Fitting a nanobody to an ABM domain-containing protein

An isoleucine on one of the target's strands sits at the heart of this site, within reach of all three binding loops (CDRs) of the starting nanobody. The target is an ABM domain-containing protein from Pseudomonadota. Every structure and binding outcome described here comes from computer prediction, not from measurement.

Target sequence: MILRIWRARSIGAGVERYGRHFQDRVVPDLRGRPGFLGATLSRRSVGDATELMVETRWASLDAIRAFAGEAAEAAVVEPEAREVLIDYDERVAHYEIVTEADAAPRAE

Starting nanobody: QVQLQESGGGLVQAGGSLRLSCAASGSVTSNNAMGWYRQAPGKQREFVAISLALGTQYAGSVKGRFTISRDNAKNTVYLQMNSLEPEDTAVYYCNVSKNFEFYWGQGTQVTVSA

A model of the two together, with the target as the first chain:
């Protein structure tokens, strides 16, 4: 299982506008793709900006290549994102998930 | 490194106009956001306008009065300020966002007299 990490920055209303773009276009486009397992949009404050992180989870690197193309590390950045973001990764990071732990053991 | 040089500030009567310019070093491209912030005495720095990779954004207080434009061949951003009000009095700072860093100019003073 692979994590795909993409970072960006926004100012002012850009955070809310990107959040709508994420919900209205990014997530629906991903849900139909083989091997897509889920996504999270997170944020933190950095000076006058808000840094955003999109984390997507995938079954395999091959599933990512089917989505992002042969150059899998290239970011897929829609025009709508480029209209609201002041900065973003042009290349993403991929991590193989080694271990996960829940807050409590599963019962039964 | 990015260096920024602002110009065009000055004293103007209310209702008047000014045009600010900011030239950036050659390492800046059209994909790097460039914009303007301002700081009045005793207040926090606030966003004014920004030119993004696609499109522009404005603070509500300046929308319709200020226009940002950009000449990518010269790595220069402009702020046309019309219908100036005394509340627009501030030091105006040029800003570039590159590699998840903000770079700031030295600022140019704009003073709007009643």

Residues are numbered sequentially along each chain, without an antibody scheme, and the target's central isoleucine is Ile86. Each variant makes one swap in the current lead, meaning the best nanobody so far.

Binder Gln57 in CDR2 only grazes target Arg17, Glu83 and Val84. What does Q57L do?

Result: Predicted affinity increases, and this variant becomes the current lead. Leu57 rests against target Gly14, while binder Tyr37 gains a hydrogen bond to the backbone of target Asp48. Glycine has no side chain, so it probably leaves a shallow surface that leucine can cover.

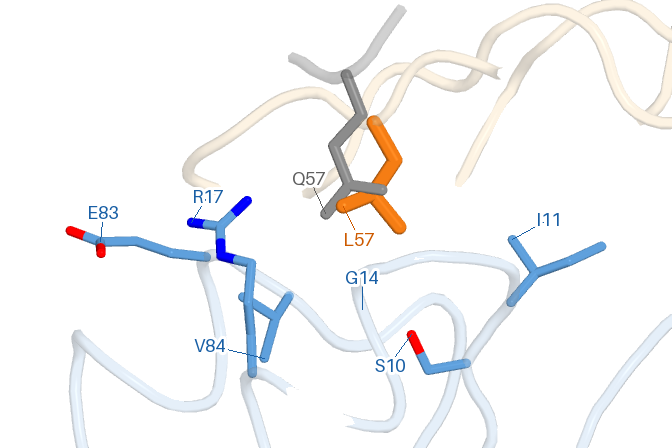
Q57L near target Gly14, Arg17 and Val84, with the old side chain gray, the new one orange and target residues blue. In every panel, a dashed line is a polar contact in that particular model; the discussion ignores those that don't recur across predictions.

Binder Ser97 in CDR3 hydrogen-bonds to target Asp87. How does S97L fare?

Result: Computed binding goes down sharply. Leu97 touches target Ile86 and Asp87, but the serine's hydrogen bond is gone, as is binder Asn99's backbone bond to Asp87. A bulky nonpolar group likely crowds the aspartate while depriving it of a polar partner.

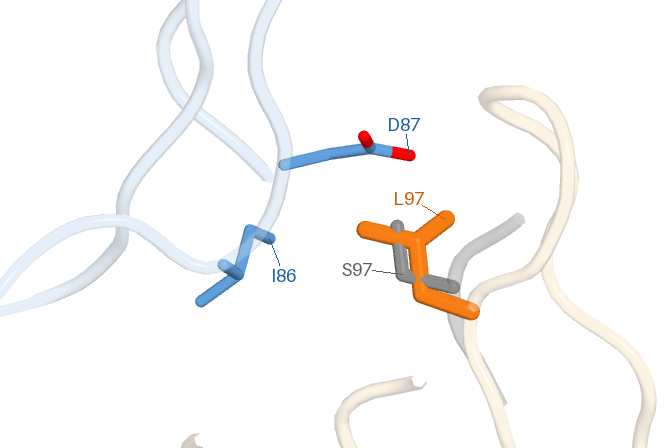
S97L beside target Ile86 and Asp87.

Binder Leu57 lies against target Gly14. What happens with L57Y?

Result: The swap is predicted to be very harmful. Tyr57 only skims target Gly12 and Ala13, and binder Tyr37 and Phe102 lose hold of target Asp48. The rigid ring may be unable to settle where leucine does.

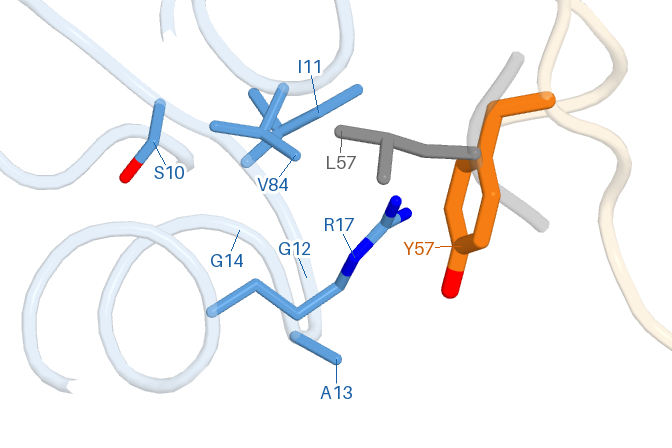
L57Y with target Gly12, Ala13 and Gly14.

Binder Leu54 in CDR2 leans on Arg82 and Glu83 in a target helix. Does L54R matter?

Result: Predicted affinity is about the same, and Leu54 stays. Arg54 meets the same residues, suggesting that its hydrocarbon stem can stand in for leucine.

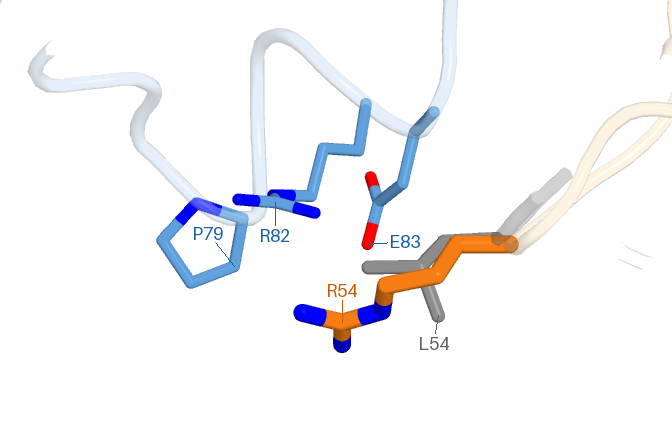
L54R alongside target Pro79, Arg82 and Glu83.

Binder Phe102 in CDR3 contacts target Asp48, Ala49 and Ile86. What follows from F102W?

Result: The swap is predicted to be harmless but brings no gain, so it is not kept. Trp102 still reaches target Ala49 and Ile86, so there seems to be room for a larger ring.

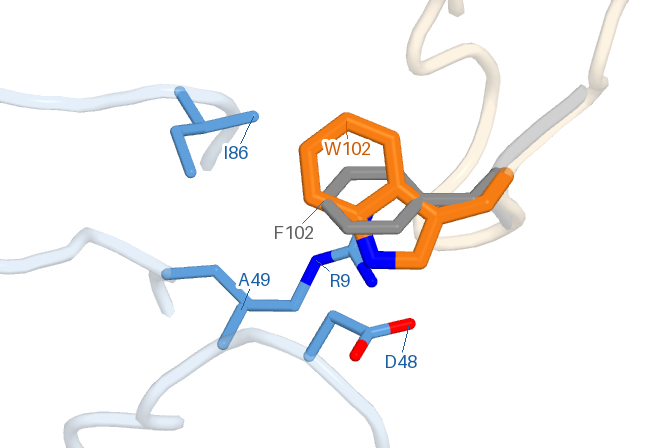
F102W near target Asp48, Ala49 and Ile86.

What if F102K puts a positive charge in place of that phenyl ring next to target Asp48, Ala49 and Ile86?

Result: Computed binding holds steady, and Phe102 remains. Lys102 forms a salt bridge with target Asp48, while binder Arg45 loses its own and binder Tyr37 lets go of the same residue. The gain and losses may cancel.

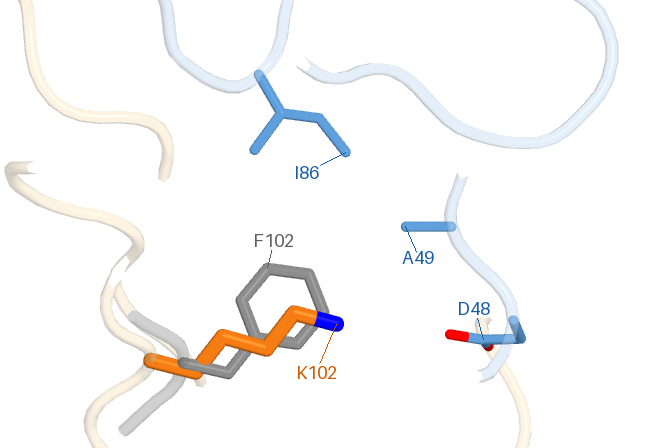
F102K with target Asp48, Ala49 and Ile86.

Binder Ala33 in CDR1 sits against target Ile86. How does the complex respond to A33L?

Result: The swap is predicted to destabilize the complex severely. No reliable bound arrangement emerges, so the new contacts cannot be described. Leucine may simply be too large for the space beside Ile86.

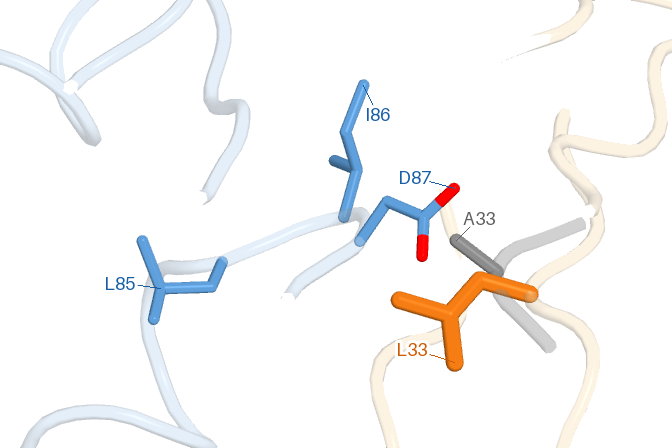
A33L with target Leu85, Ile86 and Asp87.

Binder Leu57 covers target Gly14. What does an acidic side chain do there, in L57E?

Result: Predicted affinity decreases. Glu57 makes a salt bridge with target Arg17, but it leaves Gly14, and several binder contacts with target Asp48 disappear. The charge pair apparently cannot make up for leucine's nonpolar fit.

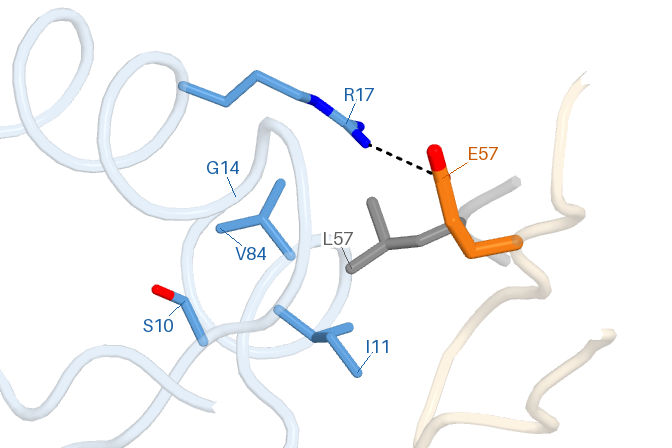
L57E near target Gly14 and Arg17.

A33S adds a hydroxyl to the binder alanine that touches target Ile86. What is the effect?

Result: Computed binding is essentially unchanged, and Ala33 is retained. Ser33 keeps the contact with Ile86 and hydrogen-bonds to its backbone. Taken with A33L, this suggests that size matters more than polarity here.

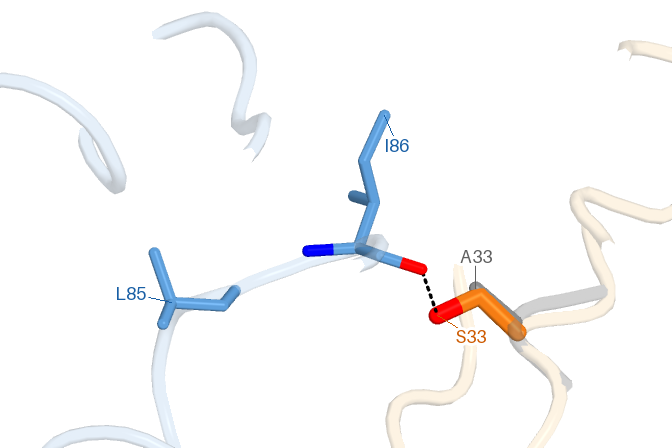
A33S beside target Leu85 and Ile86.

How does L57H, which replaces the binder leucine over target Gly14 with histidine, compare with the current lead?

Result: Computed binding goes down steeply. His57 hydrogen-bonds to the backbone of target Glu83, but the Gly14 contact is lost, and binder Tyr37 and Phe102 part from target Asp48. As with tyrosine, a flat ring with polar atoms seems a poor match.

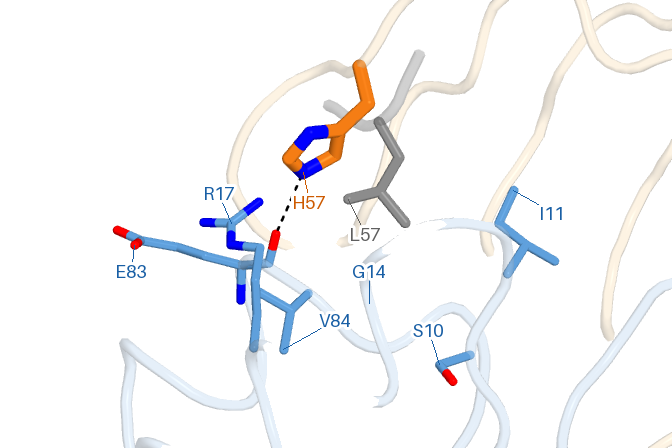
L57H among target Gly14, Glu83 and Val84.

Binder Leu52 in CDR2 nestles against target Val84, Leu85 and Ile86. What comes of L52W?

Result: The swap is predicted to be strongly harmful. Trp52 keeps those neighbours, adds target Glu83 and hydrogen-bonds to the target backbone at Arg82 and Leu85. These contacts do not explain the drop, though crowding is possible.

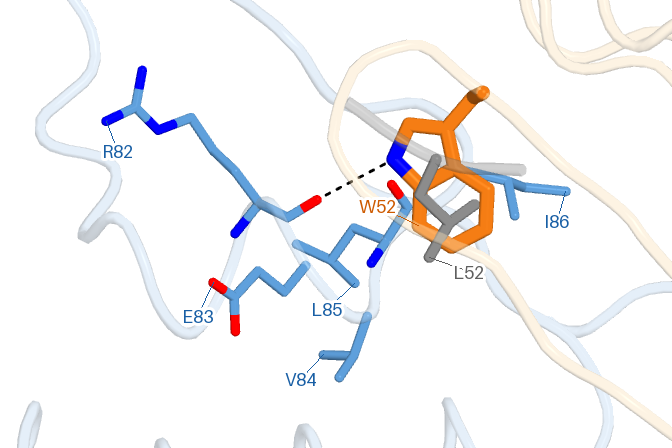
L52W along the target stretch from Arg82 to Ile86.

And L52V, which shortens the same binder side chain facing target Val84, Leu85 and Ile86?

Result: The swap is predicted to stabilize the complex, and it joins Q57L in the current lead. Val52 contacts target Glu83, Leu85 and Ile86, and binder Leu57 now reaches target Val84. The smaller residue may let CDR2 sit more snugly.

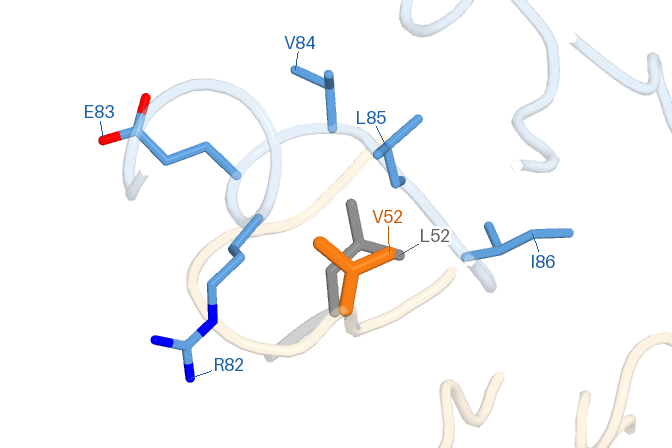
L52V with target Glu83, Val84, Leu85 and Ile86.

Binder Asn99 in CDR3 makes a backbone hydrogen bond to target Asp87. What does N99K change?

Result: Predicted affinity stays level, and Asn99 is kept. Lys99 makes the same bond, which presumably depends little on the side chain.

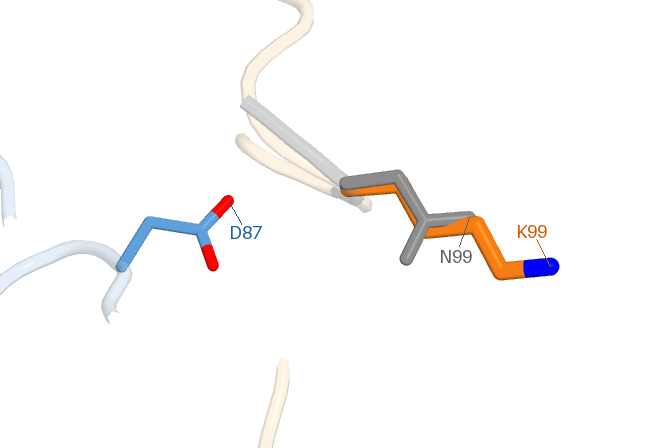
N99K next to target Asp87.

Binder Leu57 now spans target Gly14 and Val84. What happens when L57Q restores the original residue?

Result: Computed binding goes down. Gln57 merely brushes the target from Ile11 to Gly14, supporting the idea that this patch prefers a branched, nonpolar partner.

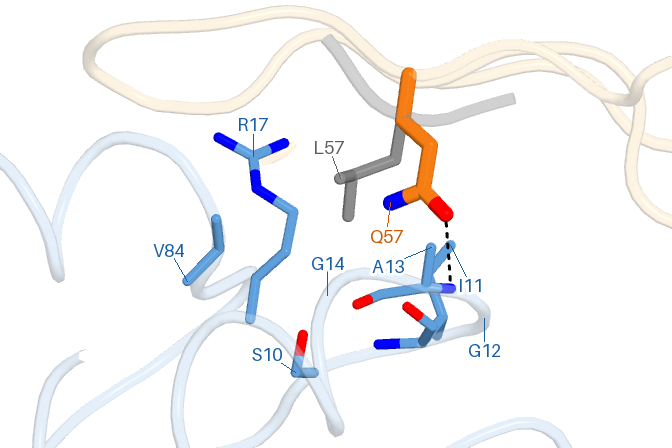
L57Q near target Ile11, Gly14 and Val84.

Binder Phe102 still adjoins target Asp48, Ala49 and Ile86. How does the more flexible F102M variant do?

Result: The swap is predicted to be harmless, though it is not carried forward. Met102 makes only faint contact with Asp48 and Ile86, so close packing at this position probably contributes little.

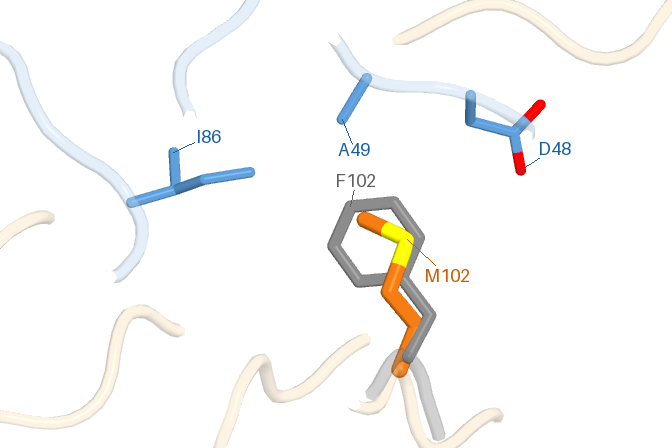
F102M beside target Asp48, Ala49 and Ile86.

Binder Val52 touches target Glu83, Leu85 and Ile86. What does V52H bring?

Result: Predicted affinity decreases greatly. His52 stays against Ile86 and hydrogen-bonds to the Leu85 backbone, but the nanobody shifts on the target. Binder Phe47 leaves target Ile11, and binder Ile50 leaves target Ile86. Like tryptophan, histidine may be the wrong shape for this space.

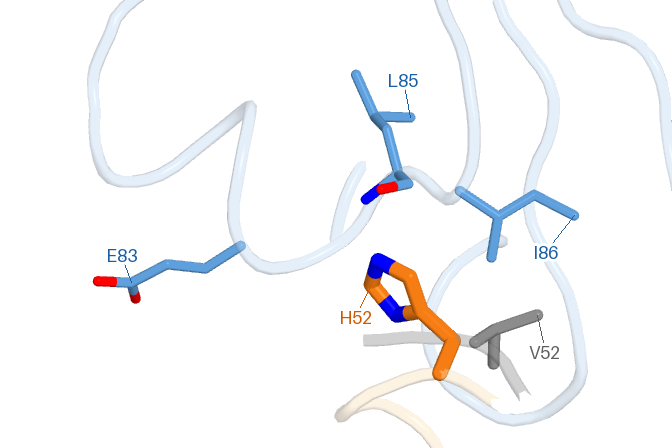
V52H near target Glu83, Leu85 and Ile86, with the old binder laid onto the new pose.

Binder Ala53 in CDR2 scarcely reaches target Arg82. How does A53E turn out?

Result: The swap is predicted to be helpful and enters the current lead. Glu53 lies along target Arg82, forms a salt bridge with it and hydrogen-bonds to target Tyr88. Unlike glutamate at binder position 57, it gives up no existing packing, which may explain the benefit.

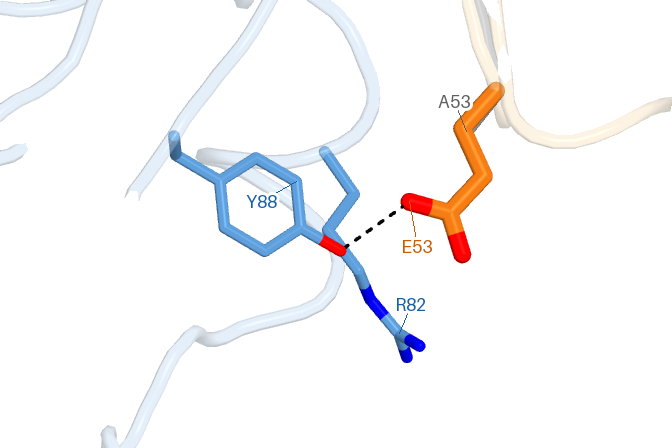
A53E with target Arg82 and Tyr88.

The best design overall is L52V/A53E/Q57L, with all its changes in CDR2. Its predicted affinity is far above that of the starting nanobody, and its interface is modelled with confidence.

Final nanobody: QVQLQESGGGLVQAGGSLRLSCAASGSVTSNNAMGWYRQAPGKQREFVAISVELGTLYAGSVKGRFTISRDNAKNTVYLQMNSLEPEDTAVYYCNVSKNFEFYWGQGTQVTVSA

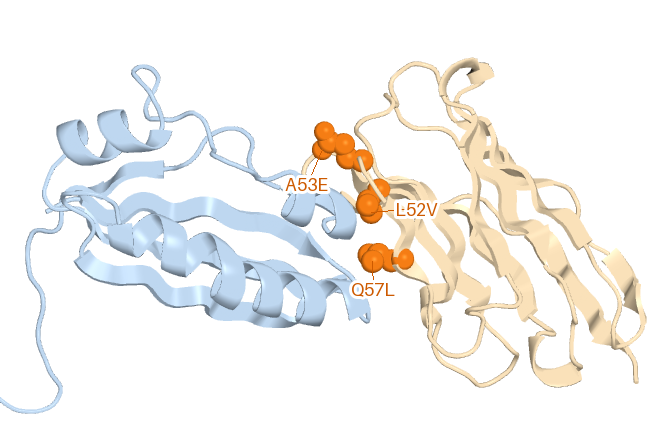
The whole final complex, with the target pale blue, the binder pale orange and the L52V/A53E/Q57L side chains as orange spheres.

The predictions favor a binder that surrounds target Ile86 with compact side chains: alanine or serine at binder position 33, valine at 52, and serine at 97, where it can bond to target Asp87. Nearby, they favor leucine at 57 over target Gly14 and Val84, and glutamate at 53 facing target Arg82 and Tyr88. Binder Phe100 lies across the target strands around Arg9 and Asp87, while framework residues Tyr37, Arg45 and Phe47 engage target Asp48 and Ile11, although none of these binder residues was varied.

Binder positions 54, 99 and 102 tolerate the swaps tried. The choices to avoid are leucine at 33 or 97, rings at 52 or 57, and polar side chains at 57. On this surface, a new hydrogen bond or salt bridge appears to raise computed binding only when the existing fit is preserved.